User: The target is the putative uridine kinase C227.14 from Schizosaccharomyces pombe: MALQVDAPDVSSYDELYNRAVELLKHQQRVLIGLAGGPGSGKSTLCAILAKAWNERFGSEIVKIIPMDGFHYSLEELDRFDNPEKARALRGAEWTFDADLFYSLVRLMKKITDRELYAPSFDHAIGDPVVDDICVEPKNRILIFEGNYLLLNKPPWSDACKLYDIKAYLPVEHSVARARVAHRHLVSGLCATEEEAIERTDRNDMINLTFVEKNMVTPDIVLQQLRLKTVKTSSL

The starting nanobody is: QWQLVESGGGLVQAGGSLRLSCTASGFTFVHYYMGWYRQTAGNEREWVANITFEGKTIYADSVKGRFTISRDNAKNTVYLQMNSLKPEDTAVYYCAAIPKPGDFDSWGQGTPVTVSS

The predicted pose of the binder on its target:
Amino acid sequence: MALQVDAPDVSSYDELYNRAVELLKHQQRVLIGLAGGPGSGKSTLCAILAKAWNERFGSEIVKIIPMDGFHYSLEELDRFDNPEKARALRGAEWTFDADLFYSLVRLMKKITDRELYAPSFDHAIGDPVVDDICVEPKNRILIFEGNYLLLNKPPWSDACKLYDIKAYLPVEHSVARARVAHRHLVSGLCATEEEAIERTDRNDMINLTFVEKNMVTPDIVLQQLRLKTVKTSSL
Amino acid sequence: QWQLVESGGGLVQAGGSLRLSCTASGFTFVHYYMGWYRQTAGNEREWVANITFEGKTIYADSVKGRFTISRDNAKNTVYLQMNSLKPEDTAVYYCAAIPKPGDFDSWGQGTPVTVSS
Repeated sequence: MALQVDAPDVSSYDELYNRAVELLKHQQRVLIGLAGGPGSGKSTLCAILAKAWNERFGSEIVKIIPMDGFHYSLEELDRFDNPEKARALRGAEWTFDADLFYSLVRLMKKITDRELYAPSFDHAIGDPVVDDICVEPKNRILIFEGNYLLLNKPPWSDACKLYDIKAYLPVEHSVARARVAHRHLVSGLCATEEEAIERTDRNDMINLTFVEKNMVTPDIVLQQLRLKTVKTSSL
Repeated sequence: QWQLVESGGGLVQAGGSLRLSCTASGFTFVHYYMGWYRQTAGNEREWVANITFEGKTIYADSVKGRFTISRDNAKNTVYLQMNSLKPEDTAVYYCAAIPKPGDFDSWGQGTPVTVSS
């Protein structure tokens, strides 16, 4: 008797996988810029894809580099002209170190024969961690993921010229709004559902709209992740 | 427009030490990894060491434990401390911004290092 469980249906992303693998026949490294606004689910999707693709390929060929590591630190935001506003609107495009991000994309595109490092973001401390993500020569597919990767504004737009594949994960606004508000509530950032919705509307939904109105044309528009039922062995 | 000037090479006995310096200009130094490479006659240029934007160091296996790369961002300078030198370390040593600003093939004169047995 087999158990049936729900699992992510990664077959919807086979076009992206196949394009990346085809490019690997002609180049050592493939860069994927995967954009989506707040509440799109891009981080979860990238993690699921990396796991599935690494299993399919039989090695850690995929490495994820989140844009979150490029937040200005809280100490850096405190040096802005209006530190209170900068902290309150953290997540807006101008609260990220876009120049350093572009420098990293250039580096990862060109240098494939040694260890390279990227920053991460530690949500427990609320700040970036320098040199936390190790990229090795075996990591031949790099997925950069974040809100502003396809933004049509320098230096983000300069980085777009270096991605081999530009992917976008759209989300319906009502879905994004509900997801982000729920996350603010369960994370303890907001005490009530009403406070969480208000914060979402004044910050996250503005950022989502900004991305949608100001992005370069993606190569692939991705579908939201769906589940499928699969059979497993008992025990 | 950008420039890298290496110095500090010379002749040294096996087991000895040398410290190389490289001064950079014409680009935003803090936005680049910096590195050292070396080249023997008739061979390809070989990577030796990198230092990240924030100062983390990465070494080729052949020099790990013997060489130390460092950077002084205030002086736009990168260093290579070479200890326990071996004859196979004999080469011309070059520094680089990684990746190179604008021009792929631009290298300085380098600084020659000879390790006698």

Where does it sit on the target?

Expert: It covers a helical stretch of the target, including D99, L100, S103, R106, L107 and K110, and neighboring strand and loop residues, including I111, R114, L116, Y117, V130 and D131. All three CDRs take part, as do the binder's framework residues Y37 and W47. Numbering is sequential along each chain, not by an antibody scheme. All structures and binding effects here are computed estimates, untested by experiment.

User: Binder K100, in CDR3, only grazes target R106. Will the target be bound less tightly after K100Y?

Expert: Yes, less tightly, according to the prediction, so the starting design stays. The variant has no reliably modeled pose, leaving no contacts to explain the loss.

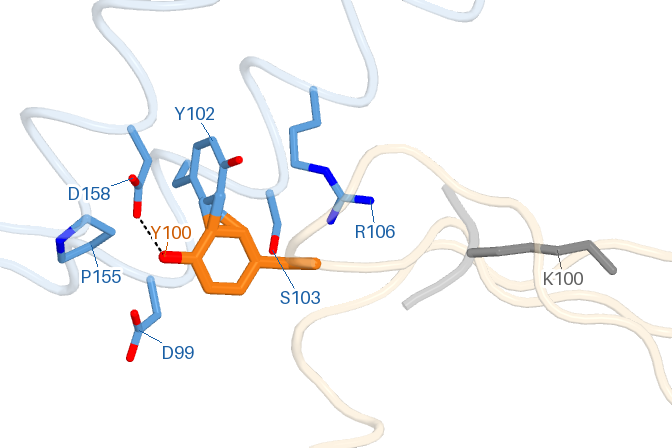
K100Y, with the old binder laid onto the new pose, shows the old side chain in gray, the new one in orange, and target residues including D99, S103 and R106 in blue. These views use one predicted model apiece and draw its polar contacts as dashes; the description keeps to bonds found in a majority of the models.

User: Binder V30 in CDR1 has no steady target contact, while N50 in CDR2 hydrogen-bonds to target R114. Is V30K+N50W likely to gain or lose affinity?

Expert: It is predicted to gain a great deal, and becomes the best design so far. W50 lies against target I111, R114 and L116, while K30 finds no lasting partner. Binder F53 also reaches target L107, and binder Y37 loses its hydrogen bond to target R114. The broad indole plausibly suits this patch of aliphatic side chains and arginine, but the substitutions come together, so neither can take sole credit.

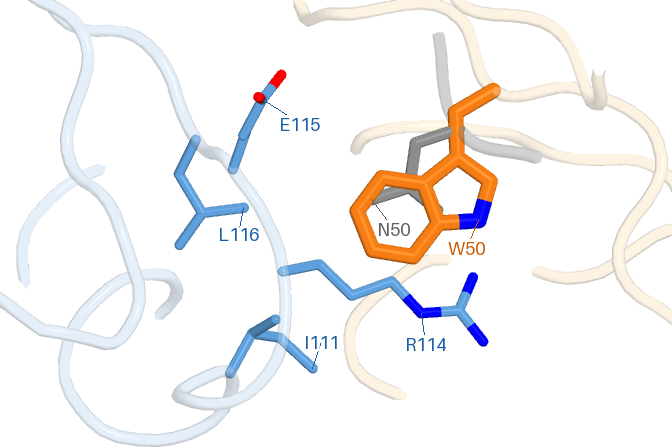
N50W is shown with target I111, R114, E115 and L116.

User: In that design, binder K100 has no stable contact. Is it correct to say that K100Q outperforms the best design so far?

Expert: Incorrect; it is predicted to underperform. Q100 makes no steady contact either. The backbone of binder H31 gains a hydrogen bond to target S103, but binder Y32, Y33 and F53 lose their packing against target R106, L116 and L107, respectively. The effect may be indirect, through how the loops sit.

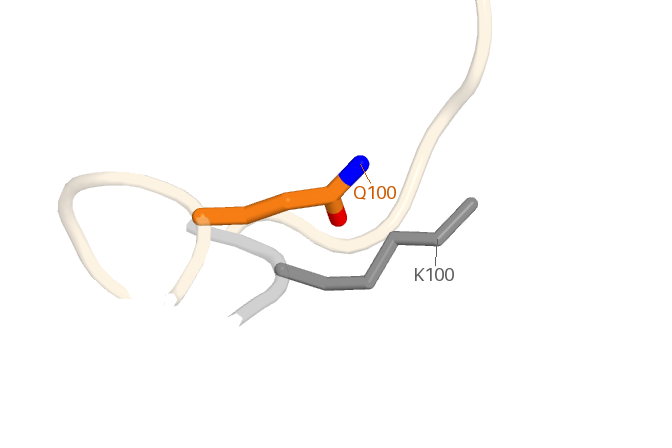
K100Q is shown with no target residue close enough to draw.

User: Will binding be weaker if that same lysine becomes glutamate, K100E?

Expert: Yes, weaker binding is expected, and K100 stays. E100 forms a salt bridge with target K110 and a backbone hydrogen bond to target R106, and binder H31 gains hydrogen bonds to target D97 and S103. Yet the same aromatic packing disappears as with K100Q, suggesting that the new polar contacts do not repay it.

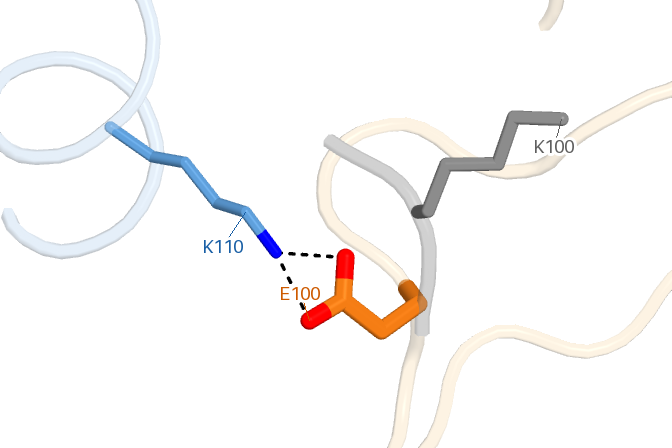
K100E is shown with target K110.

User: Binder F53, in CDR2, rests against target L100, S103, L104 and L107. Assess whether F53Y gains or loses affinity.

Expert: It is predicted to lose affinity, so F53 is kept. Y53 still meets target L100 and L104, but no longer S103 or L107. The added hydroxyl probably fits poorly on this leucine-rich surface, where it would shed water without gaining a hydrogen bond.

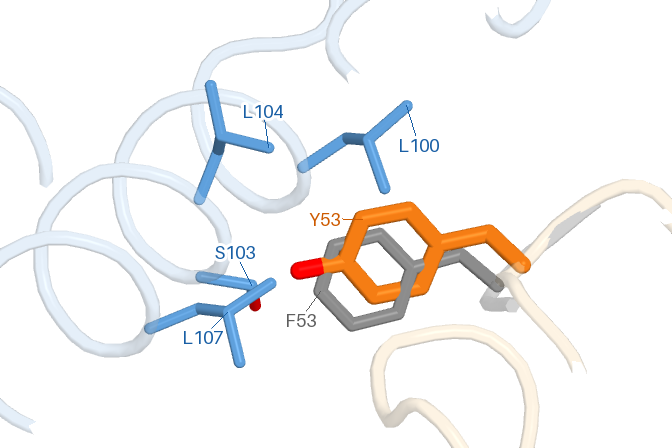
F53Y is shown with target L100, S103, L104 and L107.

User: Binder Y32, in CDR1, lies against target R106. Is it correct that Y32Q binds better than the best design so far?

Expert: Incorrect; its computed binding is far worse. Q32 only brushes target S103 and R106. Binder H31 gains hydrogen bonds, but Y33 loses target L116, and binder F53 trades target S103 and L104 for P119. A ring against the arginine may help seat the neighboring aromatics in a way that flexible glutamine cannot.

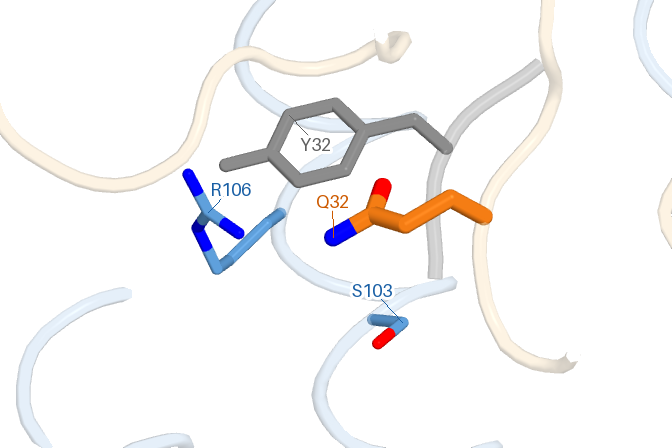
Y32Q is shown with target S103 and R106.

User: Binder E54, in CDR2, touches target V130. Will the target be held less tightly after E54G?

Expert: No, about equally tightly in the prediction, and the best design so far is unchanged. G54 scarcely reaches target V130 and D131. Binder H31 and K100 gain backbone hydrogen bonds, while Y32, Y33 and W47 lose some packing. Glutamate seems to bring little net benefit, perhaps because its charge near target D131 offsets its packing.

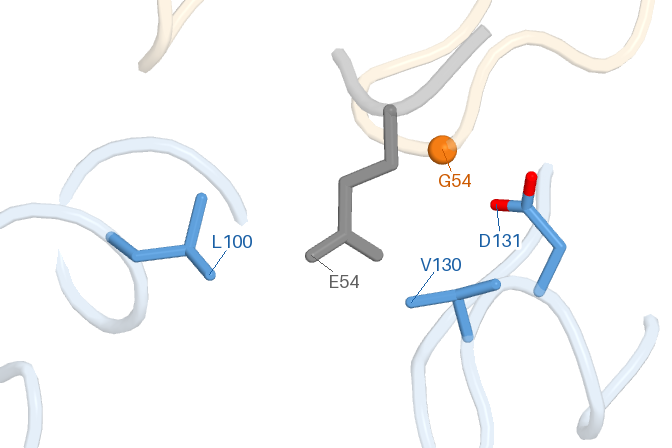
E54G is shown with target L100, V130 and D131.

User: Is E54N, replacing the same glutamate beside target V130, likely to gain or lose affinity?

Expert: A gain is predicted, making V30K+N50W+E54N the best design so far. N54 still touches target V130, so the contacts alone do not explain it. Possibly asparagine keeps the packing that glycine gives up while removing repulsion from target D131.

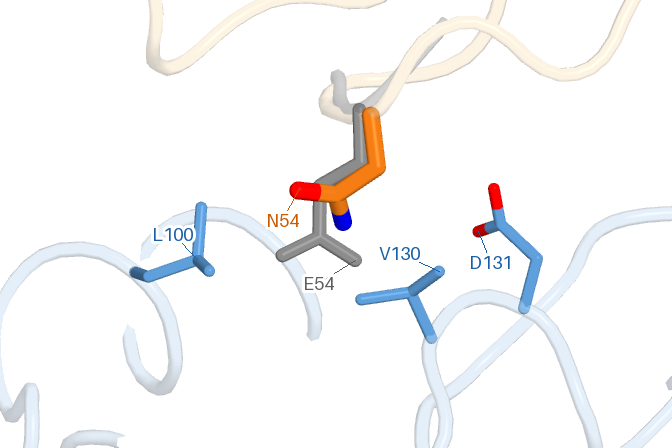
E54N is shown with target L100, V130 and D131.

User: Binder I58, in CDR2, sits against target Y117. Would it be correct to say that I58K outperforms this design?

Expert: No, it is expected to underperform, and I58 stays. K58 forms a salt bridge with target E115 but gives up the packing on Y117. Ion pairs must compete with water, so a nonpolar contact with the ring is probably worth more here.

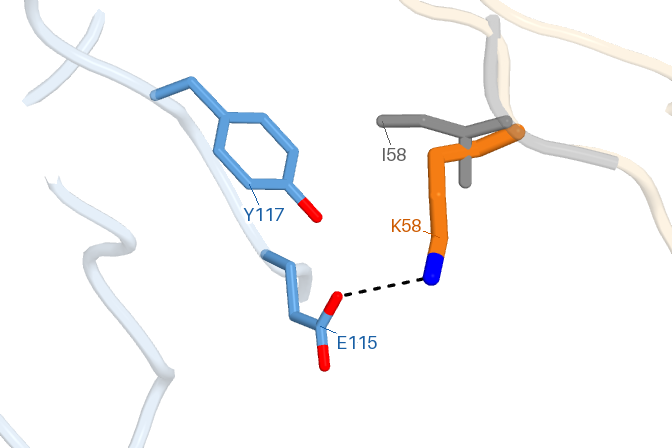
I58K is shown with target E115 and Y117.

User: Binder F53 covers target L100, S103, L104 and L107, and binder K56, also in CDR2, lies along target Y117 and D131. Will F53L+K56Y bind less tightly?

Expert: Yes, far less tightly by prediction, and neither substitution is kept. No dependable pose emerges. Leucine may cover the helix less well, or tyrosine may suit the area near target D131 less than a positive lysine, but the two effects cannot be separated.

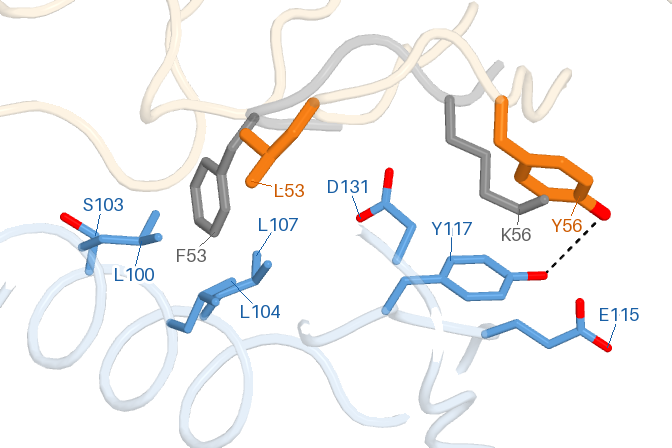
F53L+K56Y is shown with target residues including L100, L104, L107, Y117 and D131.

User: Binder Y33, in CDR1, contacts target L107 and L116 and hydrogen-bonds to the backbone of target Y117. Assess whether Y33I gains or loses affinity.

Expert: It is predicted to lose heavily, so Y33 remains. The variant's placement is too uncertain to describe new contacts. Isoleucine is hydrophobic but lacks tyrosine's reach and hydroxyl, so it presumably cannot both span the leucines and bond to the target backbone.

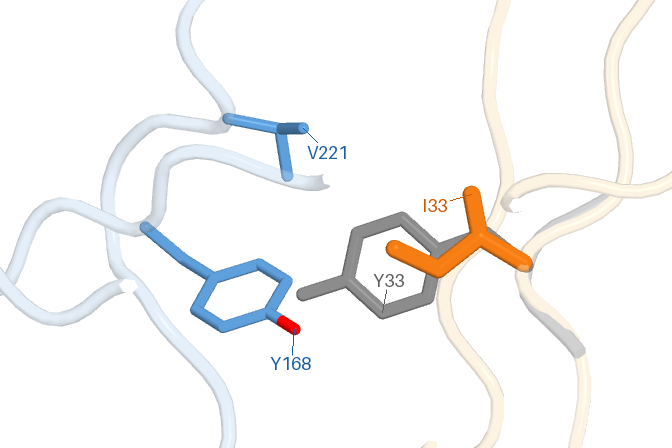
Y33I is shown with target Y168 and V221, with the old binder laid onto the new pose.

User: Binder W50 covers target I111, R114 and L116. Is it correct that W50Y outperforms the best design so far?

Expert: Incorrect; predicted binding is on par, and W50 is retained. Y50 keeps the packing against target R114 and hydrogen-bonds to the backbone of target E115. Binder Y37 regains its hydrogen bond to target R114, while binder W47 loses contact with it. The polar gains may balance the lost packing.

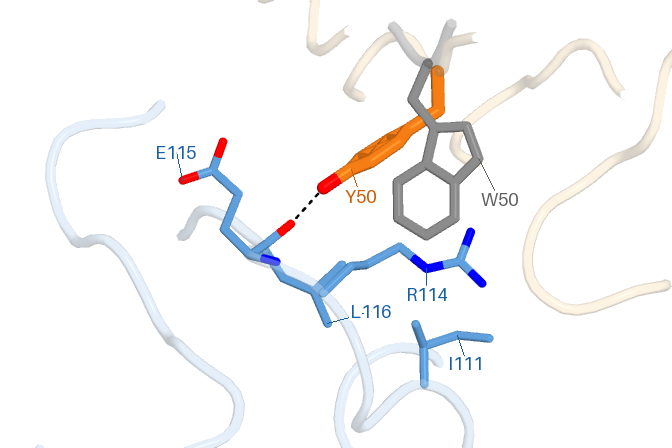
W50Y is shown with target I111, R114, E115 and L116.

User: Will the target be bound less tightly after W50F, on the same patch?

Expert: Yes, though the computed loss is slight; W50 stays. F50 touches the same target residues as tryptophan, with mixed gains and losses elsewhere. It may fall a little short because it offers neither tryptophan's larger surface nor tyrosine's hydroxyl.

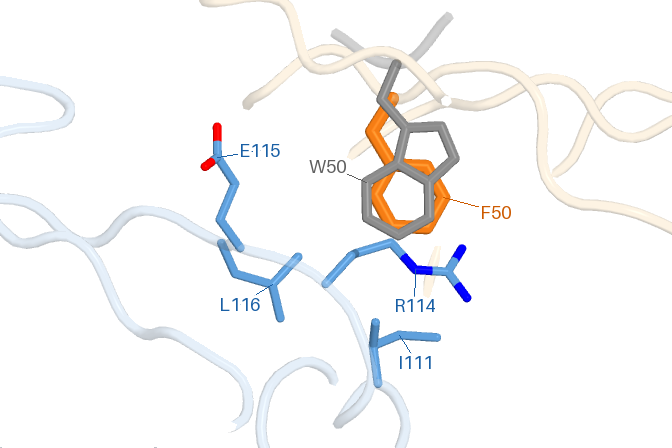
W50F is shown with target I111, R114, E115 and L116.

User: Binder N54 touches target V130. Is N54W likely to gain or lose affinity?

Expert: It is predicted to gain affinity, and the substitution is kept. W54 spreads across target F70, L100, P119, V130 and D131. The large, uncharged ring probably fills a mostly nonpolar patch that glutamate, glycine and asparagine leave largely uncovered.

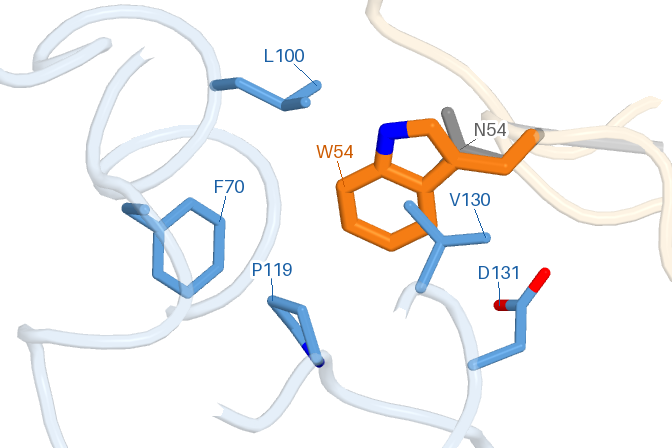
N54W is shown with target F70, L100, P119, V130 and D131.

User: Which design is best overall?

Expert: Relative to the start, it is V30K+N50W+E54W, with far better predicted binding and a confidently modeled interface. Its sequence is: QWQLVESGGGLVQAGGSLRLSCTASGFTFKHYYMGWYRQTAGNEREWVAWITFWGKTIYADSVKGRFTISRDNAKNTVYLQMNSLKPEDTAVYYCAAIPKPGDFDSWGQGTPVTVSS

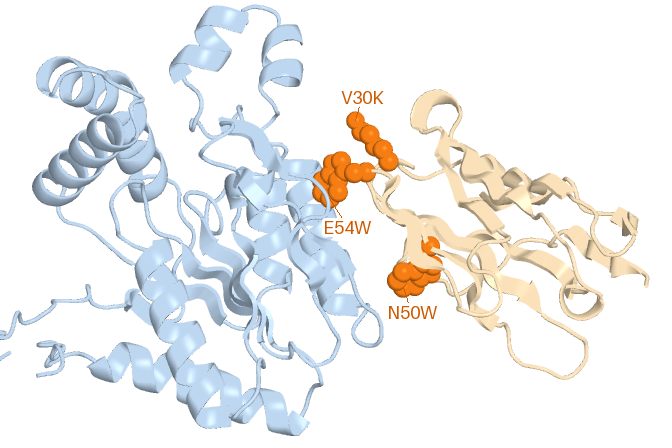
The whole final complex shows the target in pale blue and the binder in pale orange, with side chains that differ from the start as orange spheres.

User: What does this target want from a binder?

Expert: The predictions favor aromatic side chains in CDR1 and CDR2. Binder Y32 lies on target R106, binder Y33 links target L107 and L116 with the Y117 backbone, and binder F53 covers the helix's leucines. Binder position 50 favors tryptophan or tyrosine beside target R114, with phenylalanine slightly behind, and position 54 does best with tryptophan reaching toward target F70 and P119. Around them, binder I58 supplies nonpolar packing on target Y117. Binder T52 hydrogen-bonds to target D131, and binder I98 and P99 meet the target around L107, K110 and I111, though no variant tests these binder positions.

The predictions disfavor replacing the rings at binder positions 32 and 33, adding a hydroxyl at 53, and combining F53L+K56Y. They also favor keeping binder K100, despite its lack of steady contact, and argue against trading existing packing for a new salt bridge.